Side-chain replacements in a nanobody against a bacterial ABC-type quaternary amine transporter

The target is an ABC-type quaternary amine transporter, or possibly one domain of it: MIPVLKNINLDIQQGEFISLVGPSGCGKTTTLRIIADLISPSSGTVLIGGQTPRQARLQRRYGMVFQSAVLYDWRTVIKNVMLPLEIMKLPRQEQLQRAEAMLDMVGLKDYATHYPGQLSGGMQQRVGIARALALKPDILLMDEPFSALDEFTREKLHEDLLQIWQKTHKTIVFVTHNIAEAVYLSDRVCVMSPHPGRISNIIEIGLPRPRNPQAKTSATFSAYVNLVRSSFEGV

The starting nanobody, numbered sequentially along the chain: QVQLVESGGGLVQAGDSLRLSCAASGRTDSIDELGWFRQAPGKERERVASILLSDDSTDYADSVKGRFTISRDNAKRTLYLQMNTLKPEDTAVYYCAAFELFFPPYWGQGTQVTVSS

Structure prediction before any mutation:
Amino acid sequence: MIPVLKNINLDIQQGEFISLVGPSGCGKTTTLRIIADLISPSSGTVLIGGQTPRQARLQRRYGMVFQSAVLYDWRTVIKNVMLPLEIMKLPRQEQLQRAEAMLDMVGLKDYATHYPGQLSGGMQQRVGIARALALKPDILLMDEPFSALDEFTREKLHEDLLQIWQKTHKTIVFVTHNIAEAVYLSDRVCVMSPHPGRISNIIEIGLPRPRNPQAKTSATFSAYVNLVRSSFEGV
Amino acid sequence: QVQLVESGGGLVQAGDSLRLSCAASGRTDSIDELGWFRQAPGKERERVASILLSDDSTDYADSVKGRFTISRDNAKRTLYLQMNTLKPEDTAVYYCAAFELFFPPYWGQGTQVTVSS
């Protein structure tokens, strides 16, 4: 049963990195799926750079990364990354060149001819990110993309994602249960509460860009983490 | 939402032919690829054949090449799998799948194919 969502109104700015956080059942994944046009909202309005979710989906304006990488096991790594480009009928040489560039960007250049079953979970997620970026989407939607990964792999992927975002300034919507992850990555953290699923607070994160991993030990970072955590308690 | 309903399964003898059908309904305008998968008891689901909707290019598992043919009728929103020269090892539940780029696939409920020796 999909949780009931009441009056979800969210205006995501172009180039913004926004996270959705909240306890299980609060509707954060459901909200992401509304943004992706996978389901219709019960009420409320979502705009992404001035467009509806359906307009964005039909115009191929977004890439998506799920907690499970959703790779095609019968395709090699490079062919998984090429798939969006095949669908858009780009010339084969351009498909290969872009896919190789995206694999290089996520540090998997040497694994192009491997199959997903030969990769670690972290490597599969990097292939998923490369595939999502291959069409050069305006919007990147991420549903707990690092939750199944060990801490070191997660930290490296945080830095990789921020470097990509900083270079391209894509709009990112990032669903996570990890408060520290949300604070570190995002411009805004959207706190969701259950029963009914709703936005209970939006917290602007004033940490400097580019993010510095050493910031995670700072008093300022801890203060933002505590502010987000206390927002759950104030519902 | 996309809904997929398979039909055409049954019990046949080795060497026989069957044709499976999959009717698609709902929001199909964003589907990029269609496929047939199968799952034998105690085994993982495996791809049998797929067709990319942008250019109708097809891809087949090695175990079925030359024997199976995937096709579609866009006007009827129907996917087909023509299965010729069936073998006992083709016995499985056959699933229709629809793929939208980046999203989890949509699955039908499956149709049983049993090939007796």

All structures and binding outcomes here are computational predictions, and none has been measured.

The first candidate is D32Y in the nanobody's CDR1, where the aspartate forms a salt bridge with target R60 and rests against I87. The variant is predicted to bind far worse, so the starting design remains the running best. No reliable complex emerges. Tyrosine removes the charge that complements R60 and adds bulk, and either could be responsible.

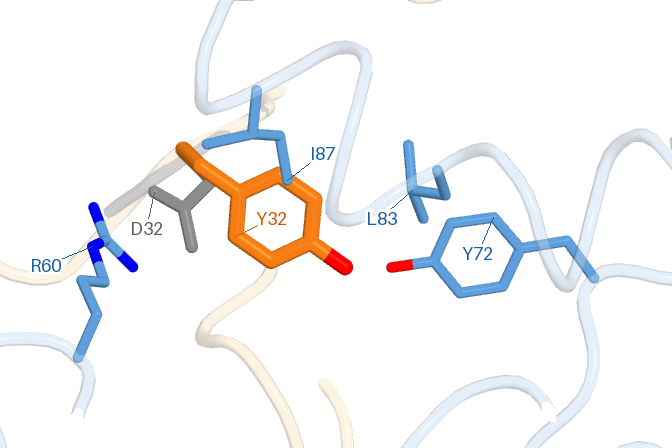
D32Y laid onto the starting pose near target R60 and I87, with the old side chain gray, the new one orange and target residues blue. Each close-up shows one of several predicted models, with close polar atoms joined by dashes; some don't hold up in repeat predictions, and the text doesn't count them.

Next is F103M in CDR3, replacing a ring that lies against target A36, L38, Y62, M64 and F66. The variant is expected to associate about as readily as the running best and is not kept. Methionine reaches only L38 and F66, while binder P104 picks up target V70. A flexible hydrophobic chain apparently serves about as well as the ring.

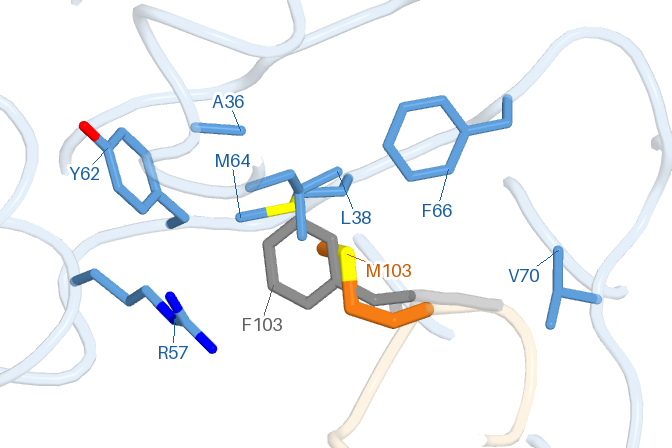
F103M with target L38, Y62, M64 and F66.

F99S, L101A and Y106F come together in CDR3. Binder F99 contacts target Y72 and W74, L101 meets L83, P84 and I87, and Y106 only grazes L38. Modelled with the target, this is a far weaker binder, with no dependable placement, and it is dropped. Shrinking F99 and L101 plausibly strips away hydrophobic contact, though the three effects cannot be separated.

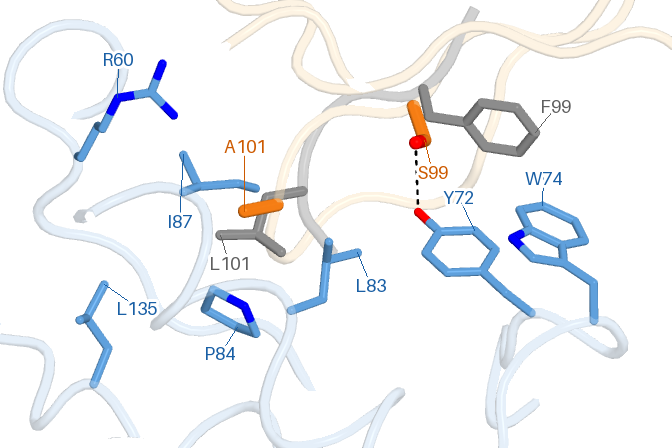
F99S and L101A with target Y72, W74, L83, P84 and I87.

The next candidate combines F102Y, F103V and P104E. Binder F102 sits against target G63, M64, P84, R131 and A132, F103 covers the patch around L38 and M64, and P104 touches F66. Predicted binding is better, and this becomes the running best. Y102 keeps the old ring's partners except P84, V103 touches only L38, and E104 lies against V70. These sparser contacts do not explain the gain, and no single replacement can take credit.

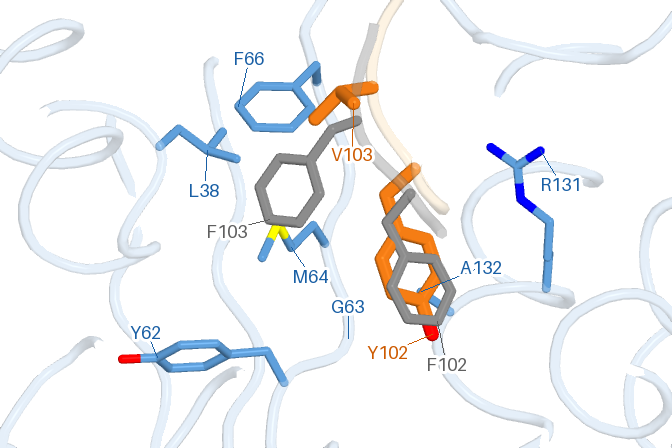
F102Y and F103V with target L38, G63, M64, F66, R131 and A132.

Y102M replaces the binder's new tyrosine, which contacts target G63, M64, R131 and A132. The variant is expected to associate far less readily than the running best and is set aside. It finds no convincing pose. Methionine is hydrophobic, but may be a poor substitute for a flat, rigid ring here.

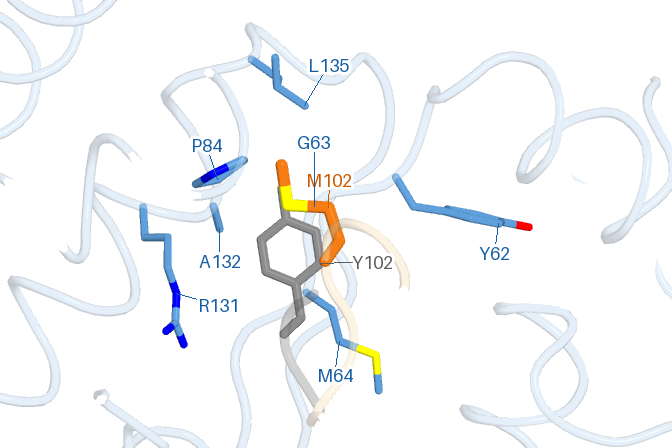
Y102M with target G63, M64, R131 and A132.

Y102N puts a small amide in place of that same ring. In the model it is a far weaker binder, so tyrosine stays. Again the complex is unresolved. Asparagine offers hydrogen bonding but little surface, suggesting that polarity alone cannot do tyrosine's job.

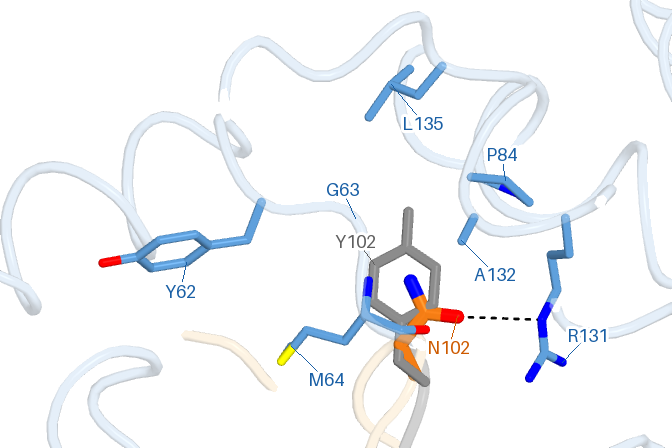
Y102N with target G63, M64, R131 and A132.

F99L and V103L are then paired, changing the binder's ring against target Y72 and W74 and its valine against L38. The variant is predicted to bind better, and both replacements carry forward. L99 holds the same aromatic partners, while L103 reaches F66 as well as L38. The longer chain at 103 may fill that hydrophobic patch better, but either leucine could be contributing.

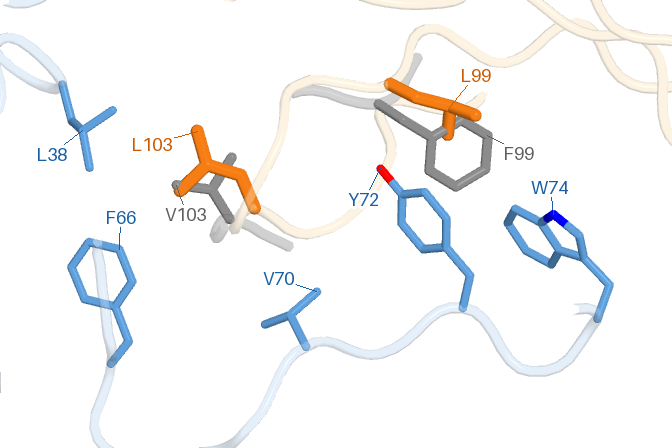
F99L and V103L with target L38, F66, Y72 and W74.

L99E introduces a charge where the binder's leucine meets target Y72 and W74. Computed association is far poorer than for the running best, and leucine is retained. Glutamate still touches both rings, so the partners alone would not warn you. The likely cost is drawing a carboxylate out of water onto an aromatic surface.

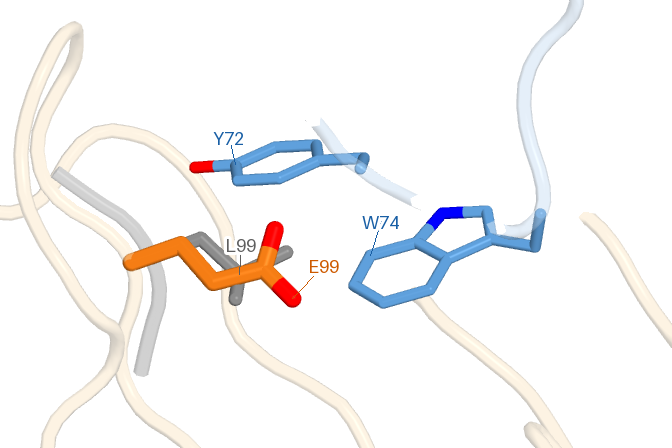
L99E with target Y72 and W74.

Next come R27G and D29Q in CDR1, with Y102F. Binder R27 forms a salt bridge with target D37, although it lies near the like charges of R54 and R57. D29 pairs with R54, and Y102 occupies its site by M64 and R131. The modelled variant is a far weaker binder and is discarded. G27 has no persistent contact, Q29 just brushes R54, and F102 keeps tyrosine's partners. The lost salt bridges are the natural suspects, though the missing hydroxyl may also matter.

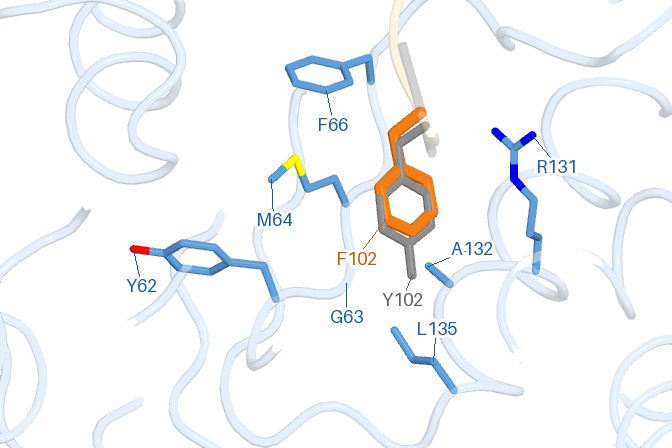
Y102F with target G63, M64, R131 and A132.

S54D changes a serine in the binder's CDR2 whose backbone hydrogen-bonds to target K89. The variant is predicted to bind worse and is not adopted. That bond gives way to a salt bridge with target R60, while binder P105 and W107 gain contacts with Y72 and W74, respectively. The added contacts do not account for the decline. Perhaps the K89 bond is worth more than another acid near R60, which binder D32 already serves.

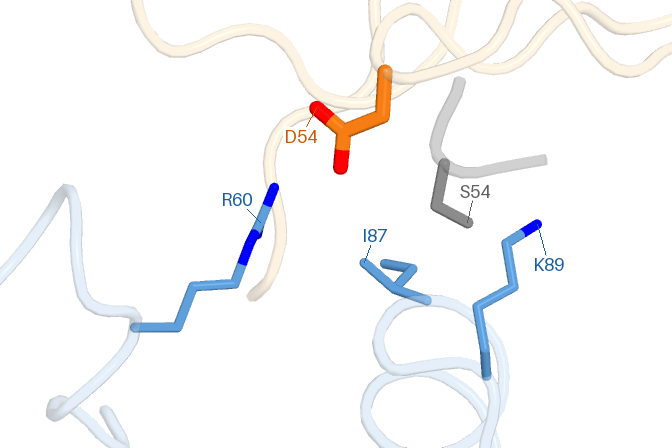
S54D with target R60, I87 and K89.

Y102I puts a branched aliphatic chain where the binder's ring meets target G63, M64, R131 and A132. It is expected to associate far less readily, leaving the running best unchanged. No trustworthy pose results. Together with methionine and asparagine, this suggests the site needs an aromatic shape.

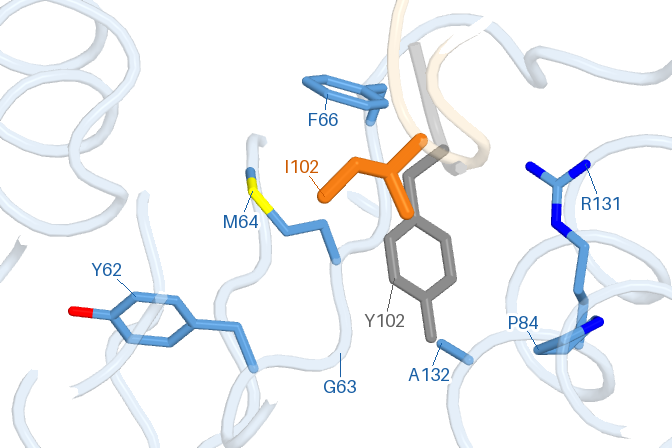
Y102I with target G63, M64, R131 and A132.

R27P, L99G and Y102F together alter the binder's salt bridge to target D37, its leucine against Y72 and W74, and its ring by M64. The result models as a far weaker binder and is dropped. P27 makes no lasting contact, G99 trades side-chain packing for a backbone hydrogen bond to Y72, and F102 keeps the ring's partners. Binder D32 and the E100 backbone also gain hydrogen bonds to Y72, and E33 pairs with target R75. These polar gains apparently cannot offset the losses, though blame cannot be assigned to one replacement.

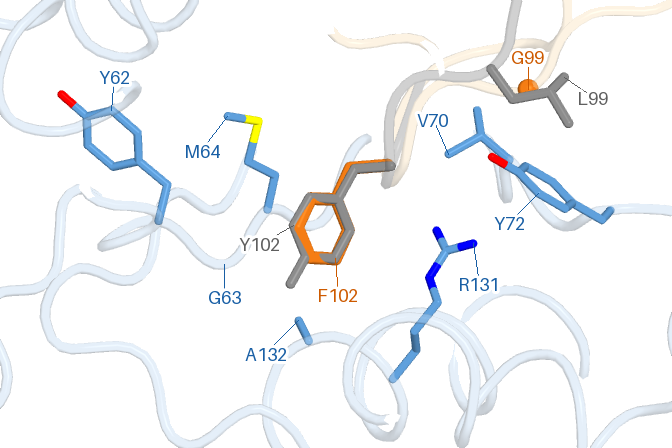
L99G and Y102F with target M64, Y72, R131 and A132.

D32K and L99K place lysines at the binder's contacts with target R60 and I87 and with Y72 and W74. Predicted binding is far worse, and neither is kept. The model cannot settle on a complex. Repulsion from R60 and a charge on the aromatic patch are both plausible causes.

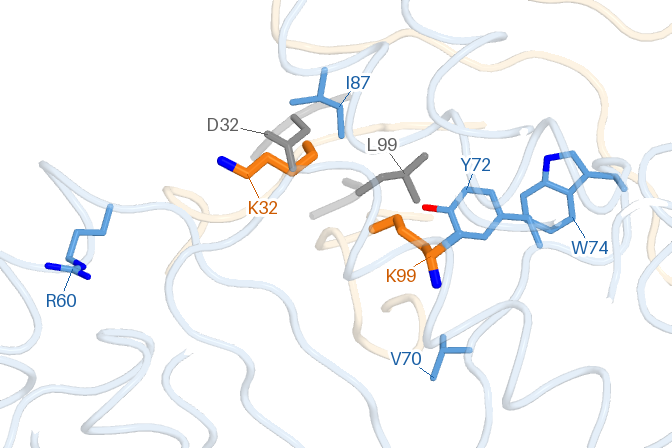
D32K and L99K with target R60, I87, Y72 and W74.

L99I moves the branch point of the binder side chain facing target Y72 and W74. The variant is predicted to associate more readily and becomes the running best. Isoleucine keeps both partners, binder E33 gains a salt bridge with target R75, and the backbones of binder E100 and Y102 gain hydrogen bonds to Y72. Branching nearer the backbone may hold CDR3 in a better-fitting shape while preserving hydrophobic contact.

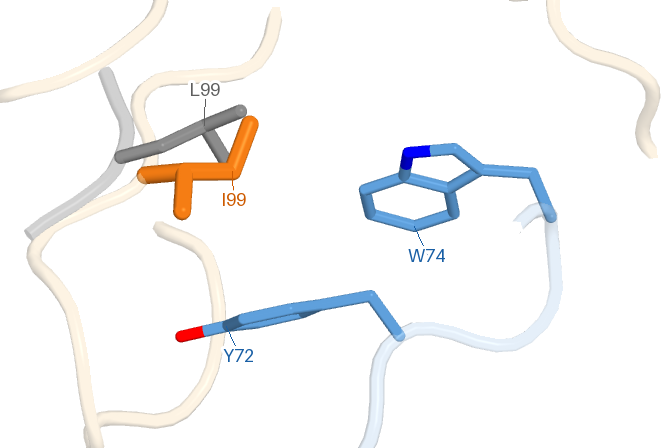
L99I with target Y72 and W74.

E33A, Y102P and L103Q follow. In CDR1, binder E33 pairs with target R75. Y102 now touches F66 alongside its earlier partners, L103 contacts L38 and F66, and both backbones hydrogen-bond to Y72. The modelled variant is a far weaker binder, lacks a credible pose and is left behind. Losing the ring could suffice, given the single replacements at 102, but a salt bridge and a hydrophobic chain go too.

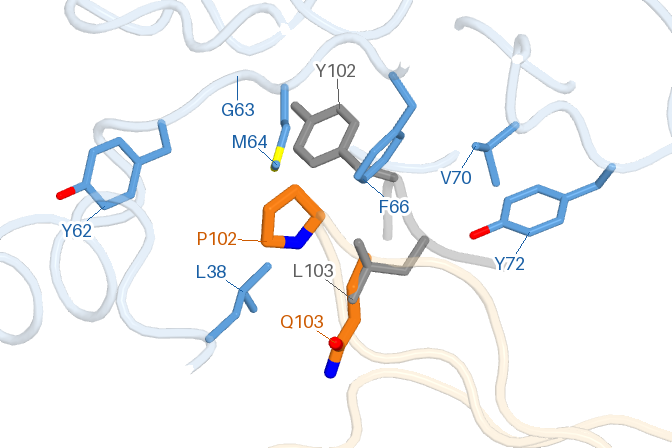
Y102P and L103Q with target L38, M64, F66 and Y72.

D32R reverses the charge of the binder residue that pairs with target R60 and touches I87. It is predicted to bind far worse, so aspartate stays. No well-defined complex forms in the model. Arginine would probably repel R60, and like tyrosine and lysine it is both larger than aspartate and unable to make that salt bridge.

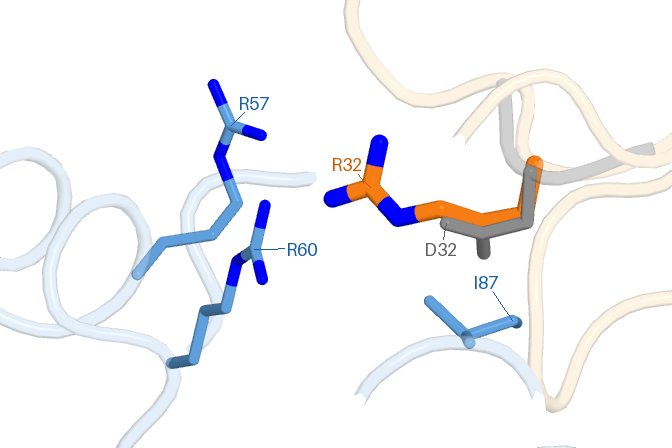
D32R with target R57, R60 and I87.

E33I swaps the binder's partner for target R75 for a hydrophobic residue. The variant is expected to associate less readily and is not kept. I33 touches target L83, but the salt bridge disappears, as do binder L52's contact with E86 and the E100 backbone bond to Y72. The new hydrophobic contact seems too little compensation.

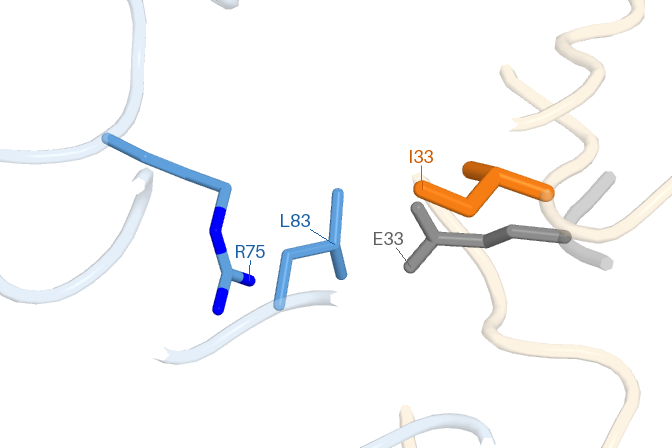
E33I with target R75 and L83.

The best design overall is the L99I candidate, carrying F99I, F102Y, F103L and P104E relative to the start. It is predicted to bind far better than the starting nanobody, with a confidently modelled interface.

Its sequence is: QVQLVESGGGLVQAGDSLRLSCAASGRTDSIDELGWFRQAPGKERERVASILLSDDSTDYADSVKGRFTISRDNAKRTLYLQMNTLKPEDTAVYYCAAIELYLEPYWGQGTQVTVSS

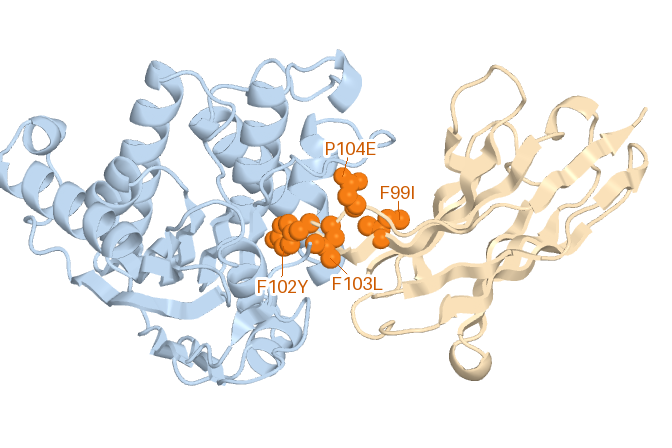
The final complex, with the target pale blue, the binder pale orange and side chains that differ from the start as orange spheres.

For this target, the predictions favor a largely hydrophobic CDR3 flanked by complementary charges. Binder position 102 wants an aromatic ring against target G63, M64, R131 and A132. Tyrosine is the one retained, though it was never compared with phenylalanine in isolation. Position 99 wants a hydrophobic chain against Y72 and W74, with isoleucine favored over leucine. Position 103 is more forgiving among hydrophobic residues, with leucine reaching L38 and F66. Binder L101 covers target L83, P84 and I87, and framework F37 and R47 meet W74, though none was tested alone.

Around that core, the predictions favor aspartate at binder 32 for target R60, glutamate at 33 for R75, and serine over aspartate at 54, beside K89. The salt bridges from binder R27 to target D37, D29 to R54 and E100 to R57 look worth keeping, on less direct evidence. Avoid non-aromatic residues at 102, charge at 99, and bulky or positive residues at 32, and do not assume that an added contact means better predicted binding.